# Nanobody mutations against a Lachnospiraceae DUF1292 protein

A lysine on a helix is the landmark of this site on a DUF1292 domain-containing protein from Lachnospiraceae. The site also takes in a hydrophobic strand and a charged loop. All structures and effects on binding described here are computational predictions, not experimental measurements.

Target sequence: MTLIELQKRLSTENHIIGSLQVECGKRTEVPDIIGIYEENGVFYVYDTNDRGGVVILDEGAEEEMTEALYRRVLKVEKRYLKKRNNI

Starting nanobody: DVQLVESGGGLVQPGGSLRLSCAASGRDLSTYVLGWFRQAPGKEREFIGAIDLSDGNRYYALSEYGRFTISRDNSKNTLYLQMNSLRPEDTAVYYCAAIEDYRRVGADDVDYWGQGTLVTVSS

Structure prediction before any mutation:
């Protein structure tokens, strides 16, 4: 999918991922972000840690990386729901 | 308990390469992310990257992205750090670590540390 299609899909599907926010199209150092950005024709899926560090999770073409981010959002939701059920 | 033993440190010329190893053992290793940190003289420990043993996903700090590669031996619990294009600024003690959450990388958030292996990059 494209970045625009990913943004639309995430905004309509209402995933439950706690305080984590999804950034499509830019890199930021704000904590609690998972996102995707493009640099020099390469797309990067990234995360931010509690020390302001950007952590690269995957790299590749737009189609593969938009799908990779989507799968990671689903994985975060699964872990969040599992944690909530154990409370 | 988890035990972590680093090896492969040493002296290397600038522009050179070096491969570090971390032998991991203990209970419930698959519940951890195994990672690499380093500490240069006078600096705080710095996250380099990690691998989640449960799914094989890799995580790399952007600051050194592209020069360092994390891999593992699928037949044993051994983590590798391949370091290329080394610079004098890469001189540090390199630590293997076991972490529950790779997004929490303070020294107090790491569950287990190895003893460290020294890498010196000098002509």

Residues are numbered sequentially along each chain, without an antibody scheme.

At the start, the binder's Asp55 pairs with the target's landmark lysine, Lys75. Framework residues lie along the target strand from Val54 to Glu59, while CDR3 meets target Asp47 and the loop from Asn49 to Arg51. Each step mutates the best design so far, the incumbent, and is compared with it.

## Tyr102Thr

What happens when threonine replaces this CDR3 tyrosine? The design ranks far lower. Tyr102 hydrogen-bonds to target Asp47 and rests against it, Val55 and Leu57. Threonine is probably too short to span that surface, and the variant cannot be placed reliably.

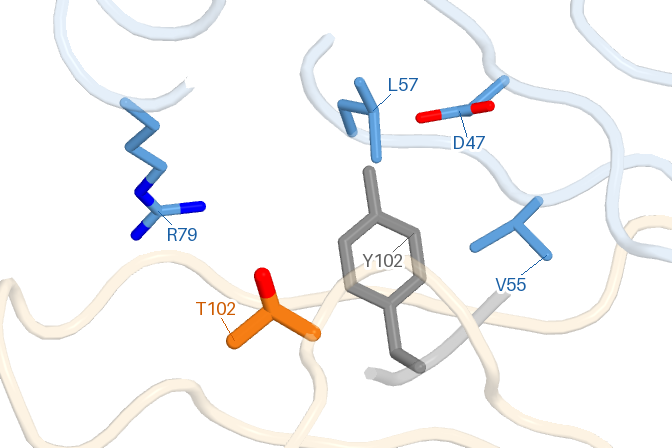
Tyr102Thr, with the old side chain gray, the new one orange, and target Asp47, Val55, Leu57 and Arg79 blue. Throughout, dashed lines are the polar contacts of just the one model drawn; only those that persist from model to model count as bonds in the text.

## Asp55Phe and Gly106Lys

How do a CDR2 phenylalanine and a CDR3 lysine fare together? Predicted binding is much weaker. Asp55 gives up its salt bridge to target Lys75, and Lys106 puts positive charge where glycine grazed target Arg51. Either could explain why no dependable binding mode emerges.

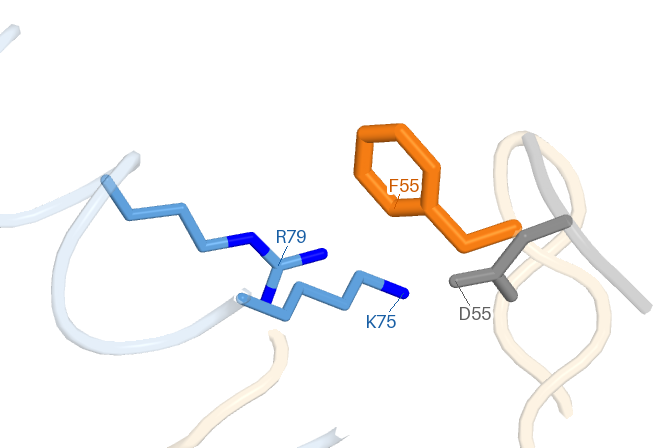
Asp55Phe with target Lys75 and Arg79.

## Asp28Thr

Does exchanging a CDR1 aspartate for threonine matter? The design ranks higher and becomes the incumbent. Neither residue touches the target consistently, so the contacts do not explain the gain.

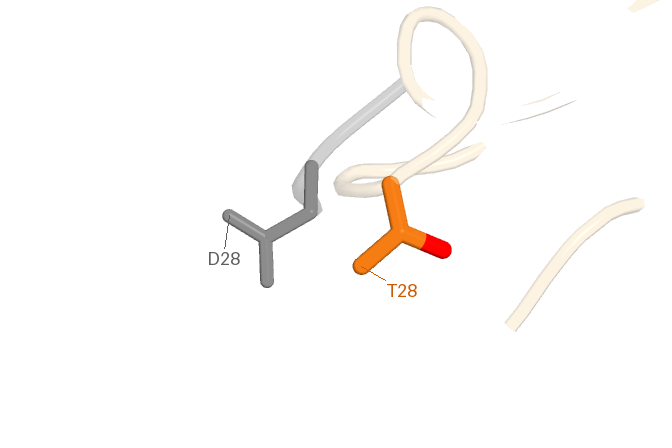
Asp28Thr, with no target residue near enough to draw.

## Tyr102Asp

What does aspartate do at CDR3 position 102? The calculation strongly disfavors it and finds no convincing placement. Like threonine, it lacks the ring that covers target Val55 and Leu57, and its charge may also repel target Asp47.

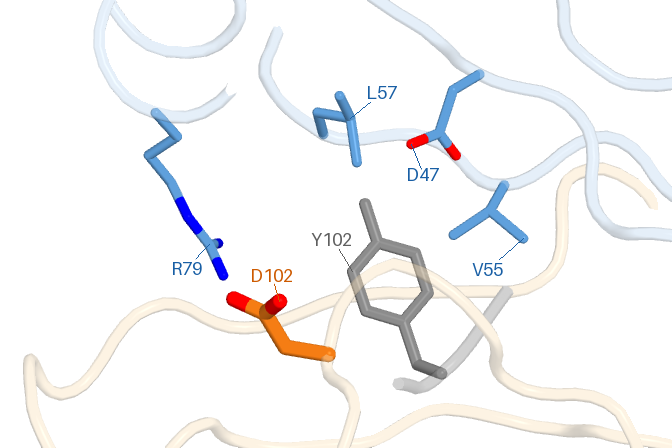
Tyr102Asp with target Asp47, Val55, Leu57 and Arg79.

## Tyr59Thr and Arg104Leu

What follows from threonine in CDR2 and leucine in CDR3? The modelled interface deteriorates. Thr59 still meets target Leu57, while position 104 trades a faint contact with target Asp50 for one with Arg72. The binder shifts, reaching target Arg79 but losing framework contacts with target Val55 and Ile56. That loosened hold on the strand may be the cost.

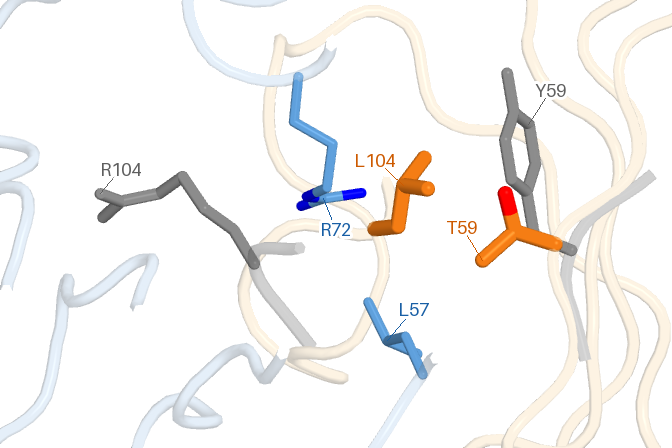
Tyr59Thr and Arg104Leu with target Leu57 and Arg72.

## Asp55Tyr and Arg103Ala

What if these CDR2 and CDR3 residues become tyrosine and alanine? The result is a much poorer predicted binder, with no settled orientation. Asp55 only brushes target Lys75 in this incumbent, whereas Arg103 forms a salt bridge with target Asp32 and lies against Asp47 and Asn49. Losing the arginine is a plausible cause, though the mutations are not separated.

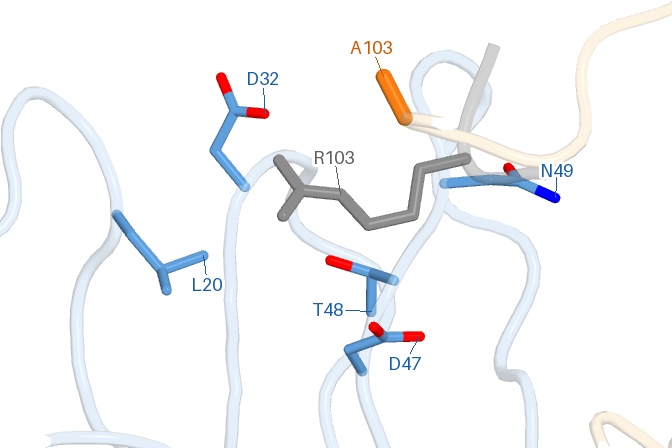
Arg103Ala with target Leu20, Asp32, Asp47 and Asn49.

## Tyr59His and Tyr102Phe

How do other rings compare with these CDR2 and CDR3 tyrosines? The pair ranks far lower, and its placement is uncertain. Phenylalanine lacks the hydroxyl that Tyr102 offers target Asp47, and histidine presents a smaller, more polar ring to target Leu57. Either loss could matter.

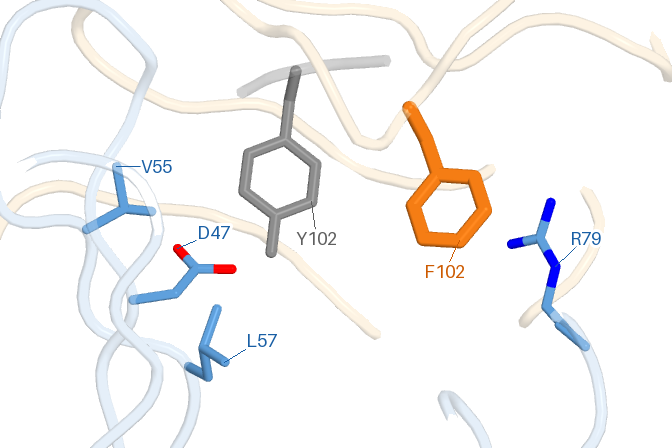
Tyr102Phe with target Asp47, Val55, Leu57 and Arg79.

## Asn57Asp and Val105Tyr

What comes of aspartate in CDR2 with tyrosine in CDR3? The design is predicted to bind much more tightly, and both mutations are carried forward. Asn57 scarcely reached target Arg72, but Asp57 forms salt bridges with target Arg71, Arg72 and Lys75. A similarly sized side chain now complements the helix's positive charge.

Tyr105 has no stable contact here, although valine lay against target Asn49 and Arg51. The binder's Tyr102 also leaves target Asp47 and Val55 for Arg79. The salt bridges seem the likeliest source of the gain, but this step cannot apportion credit.

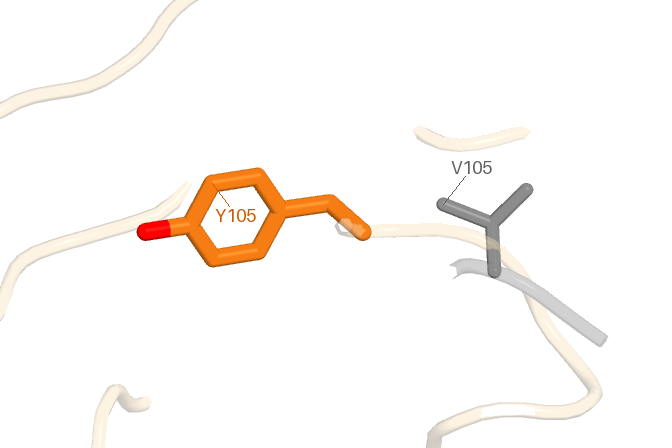
Val105Tyr, with no target residue close enough to show.

## Arg58Phe and Arg104Ile

What is the effect of making these CDR2 and CDR3 arginines hydrophobic? The modelled interface deteriorates sharply. Both arginines touched the target only lightly; now Phe58 has no lasting contact and Ile104 grazes target Arg79. The binder moves, and its Asp52 and Asp55 lose their salt bridges to target Lys75. New contacts elsewhere apparently fail to compensate.

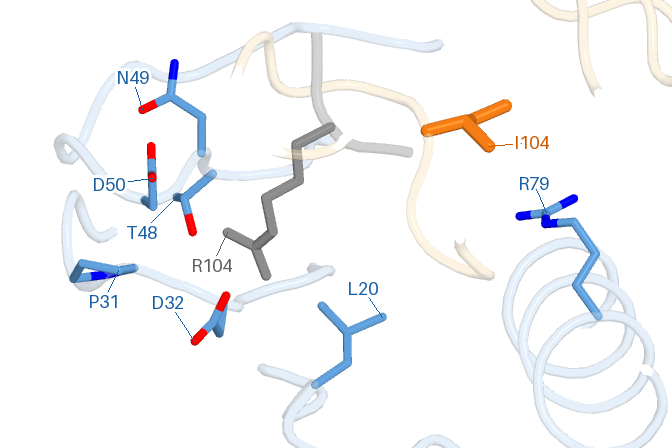
Arg104Ile with target residues including Asn49, Asp50 and Arg79.

## Arg58Thr and Ile99Ser

How do small polar residues fare at these CDR2 and CDR3 positions? The calculation favors them, and this design becomes the incumbent. Thr58 replaces arginine's glancing contacts with a backbone hydrogen bond to target Arg72. Ser99, like isoleucine, has no regular partner. Elsewhere, the binder's Tyr105 gains a backbone hydrogen bond to target Arg51, and its Asp109 no longer sits near the like-charged target Asp50. Removing positive charge beside the basic helix may help, but neither mutation is tested alone.

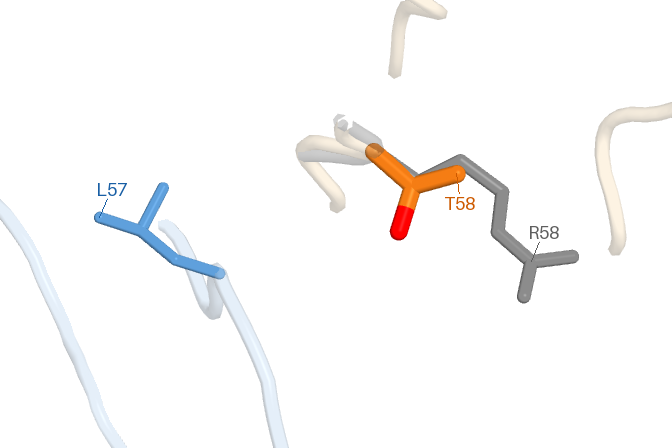
Arg58Thr with target Leu57.

## Asp55Thr and Asp101Thr

What happens when threonines replace aspartates in CDR2 and CDR3? The variant is predicted to bind far more weakly. Asp55 pairs with target Lys75, and Asp101 with target Arg79 and Lys83. Neutral threonine cannot make these salt bridges, which may be why no reliable complex is found.

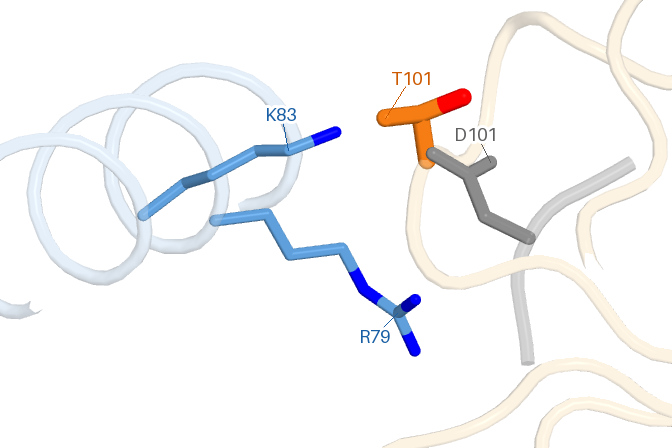
Asp101Thr with target Arg79 and Lys83.

## Gly106Ser

Where does serine at this CDR3 position leave the design? It ranks about the same, so the incumbent keeps glycine. Both residues just skim target Arg51, suggesting room for a small side chain but little for it to do.

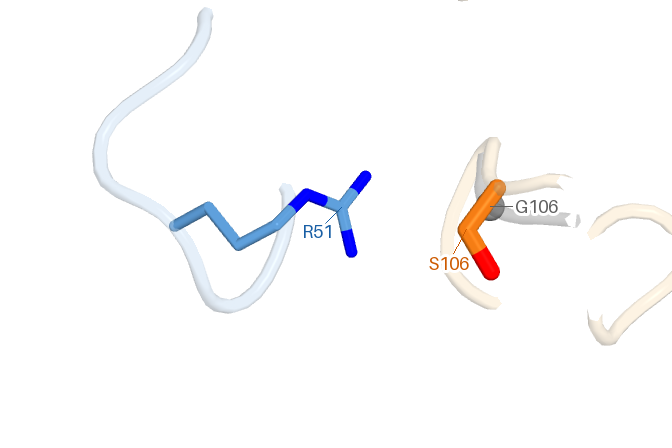
Gly106Ser with target Arg51.

## Asp109Ala

What does alanine do in place of this CDR3 aspartate? It makes a far poorer predicted binder, without a trustworthy placement. Asp109 has no persistent target contact, so the interface offers no explanation. It might support the loop's shape.

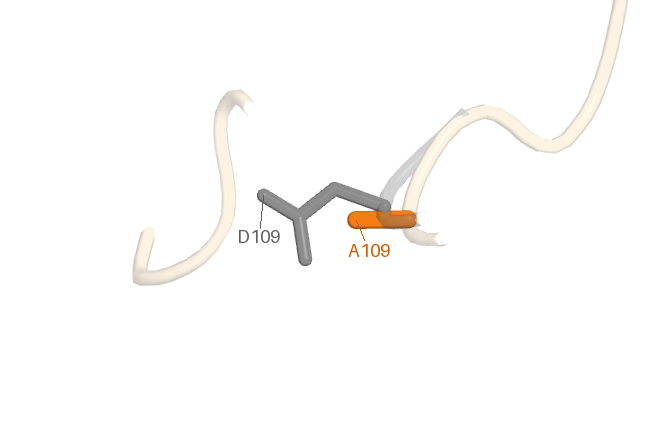
Asp109Ala, with no target residue within drawing distance.

## Asp55Trp and Arg104Tyr

How does the design respond to aromatics at these CDR2 and CDR3 positions? It ranks much lower and finds no clear binding mode. Tryptophan removes the salt bridge to target Lys75. Arg104 has a backbone hydrogen bond with target Arg51, which tyrosine might disturb by reshaping the loop.

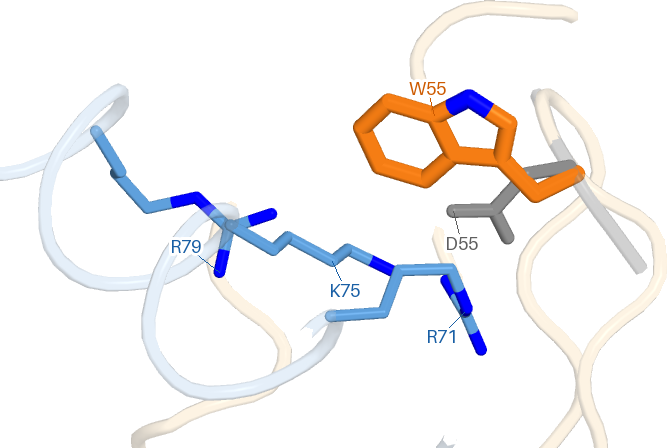
Asp55Trp with target Arg71, Lys75 and Arg79.

## Asp52Lys and Arg103Ser

What about lysine in CDR2 with serine in CDR3? The pair is heavily disfavored by the calculation and cannot be positioned with confidence. Asp52 paired with target Lys75, which lysine would be expected to repel. Serine also cannot reproduce Arg103's salt bridge to target Asp47, and is probably too short to reach target Leu20 as arginine did.

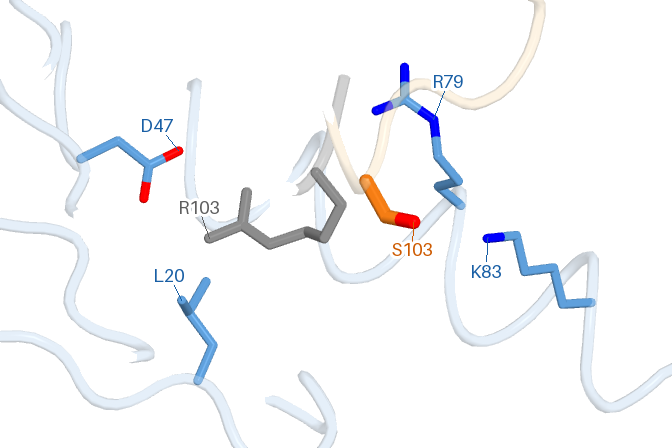
Arg103Ser with target Leu20, Asp47, Arg79 and Lys83.

## Tyr59Thr and Arg103Ser

How does the same serine fare alongside a CDR2 threonine? Predicted binding weakens greatly. Tyr59 lay against target Leu57 and hydrogen-bonded to Arg72 and Lys75, whereas Thr59 hardly reaches Leu57 or Arg72. Position 103 leaves target Leu20 and Asp47 for Val76. The binder shifts, and its Asp57 loses the salt bridges to target Arg71 and Arg72, suggesting that one or both long side chains help set its orientation.

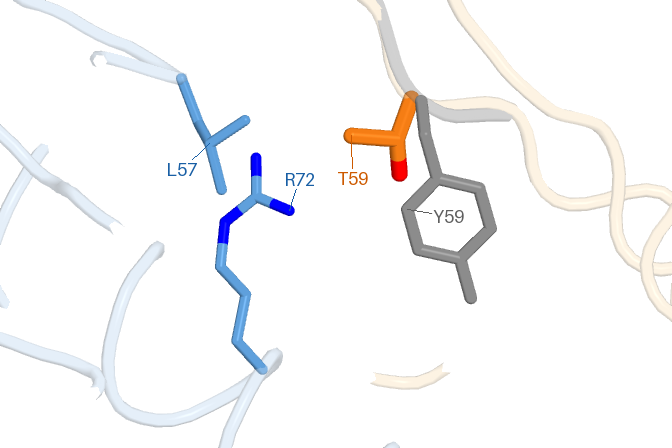
Tyr59Thr with target Leu57 and Arg72.

## Asp57Trp

What does tryptophan bring to CDR2 position 57? The modelled interface deteriorates markedly. The ring rests against target Arg72 and Lys75, but the salt bridges to them and to Arg71 disappear, as does the hydrogen bond from binder Tyr59 to target Lys75. This single mutation suggests that packing cannot substitute for a compact negative charge here.

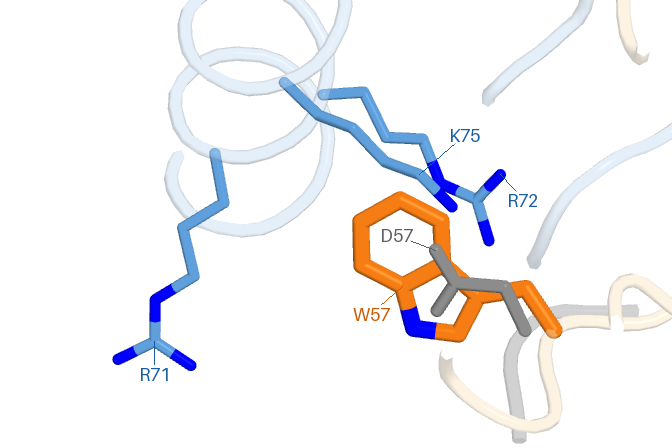
Asp57Trp with target Arg71, Arg72 and Lys75.

## Asp57Ser and Thr58Tyr

What if these CDR2 neighbors become serine and tyrosine? The design ranks far lower. Ser57 merely brushes target Arg72, without aspartate's salt bridges. Tyr58 grazes target Ile56 and Leu57 and loses the backbone hydrogen bond to Arg72. This again fits a need for charge at position 57, although Tyr58 may contribute.

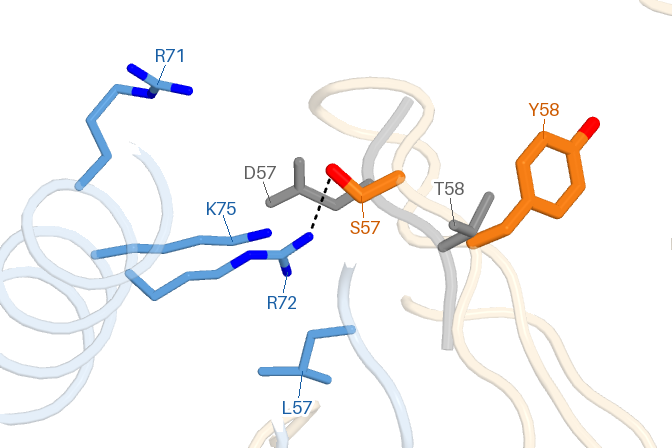
Asp57Ser and Thr58Tyr with target Leu57, Arg71, Arg72 and Lys75.

## Tyr105Phe

How does phenylalanine compare with this CDR3 tyrosine? The variant is predicted to bind much more weakly. In the incumbent, Tyr105 hydrogen-bonds to target Asp47, nestles against Asp47, Asn49 and Val55, and makes a backbone hydrogen bond with Arg51. Phe105 holds none of these contacts. Only the hydroxyl differs, so it probably anchors the ring.

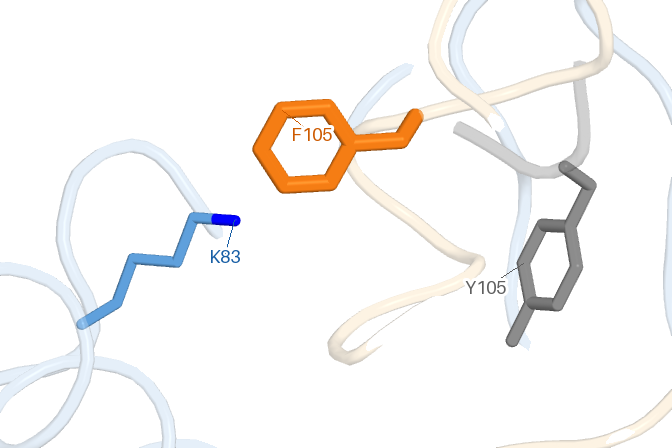
Tyr105Phe with target Lys83.

## The final design

The best design overall is the incumbent established by Arg58Thr and Ile99Ser, which also carries Asp28Thr, Asn57Asp and Val105Tyr. It ranks far higher than the start, and its interface is predicted with confidence.

Final sequence: DVQLVESGGGLVQPGGSLRLSCAASGRTLSTYVLGWFRQAPGKEREFIGAIDLSDGDTYYALSEYGRFTISRDNSKNTLYLQMNSLRPEDTAVYYCAASEDYRRYGADDVDYWGQGTLVTVSS

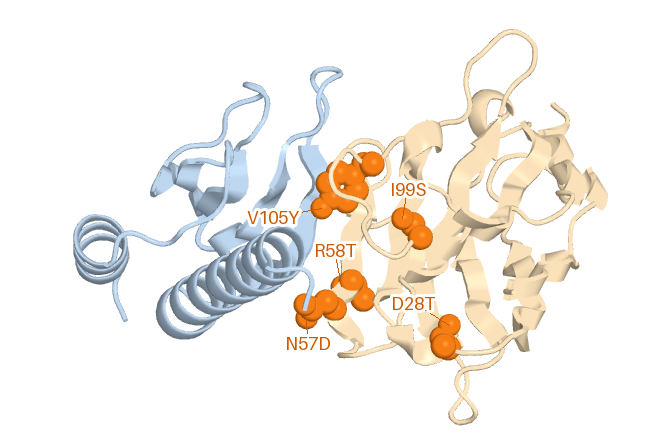
The final complex, with the target pale blue, the binder pale orange, and side chains that differ from the start as orange spheres.

## What this target wants from a binder

The predictions favor acidic side chains facing the target's basic helix. The binder's Asp57 engages Arg71, Arg72 and Lys75, its Asp52 and Asp55 also pair with Lys75, and its Asp101 reaches Arg79 and Lys83. The evidence is clearest for Asp57, since the others change only in pairs.

Along the target strand, the favored design keeps hydrophobic packing through binder Phe47, Tyr59, Leu62 and Tyr65, with backbone hydrogen bonds from Tyr60 and Leu62. The framework positions are never mutated, so their role rests on modelled contacts. Around target Asp47, the calculation prefers a long positive side chain at binder position 103 and a hydroxyl-bearing ring at 105.

The predictions argue against neutralizing or reversing the helix-facing acids, shortening binder Tyr59 or Arg103 in the combinations tried, and removing Tyr105's hydroxyl. Small replacements for binder Tyr102 are disfavored in the early designs. So is Asp109Ala later on, a reminder that a residue without target contacts is not necessarily free to change.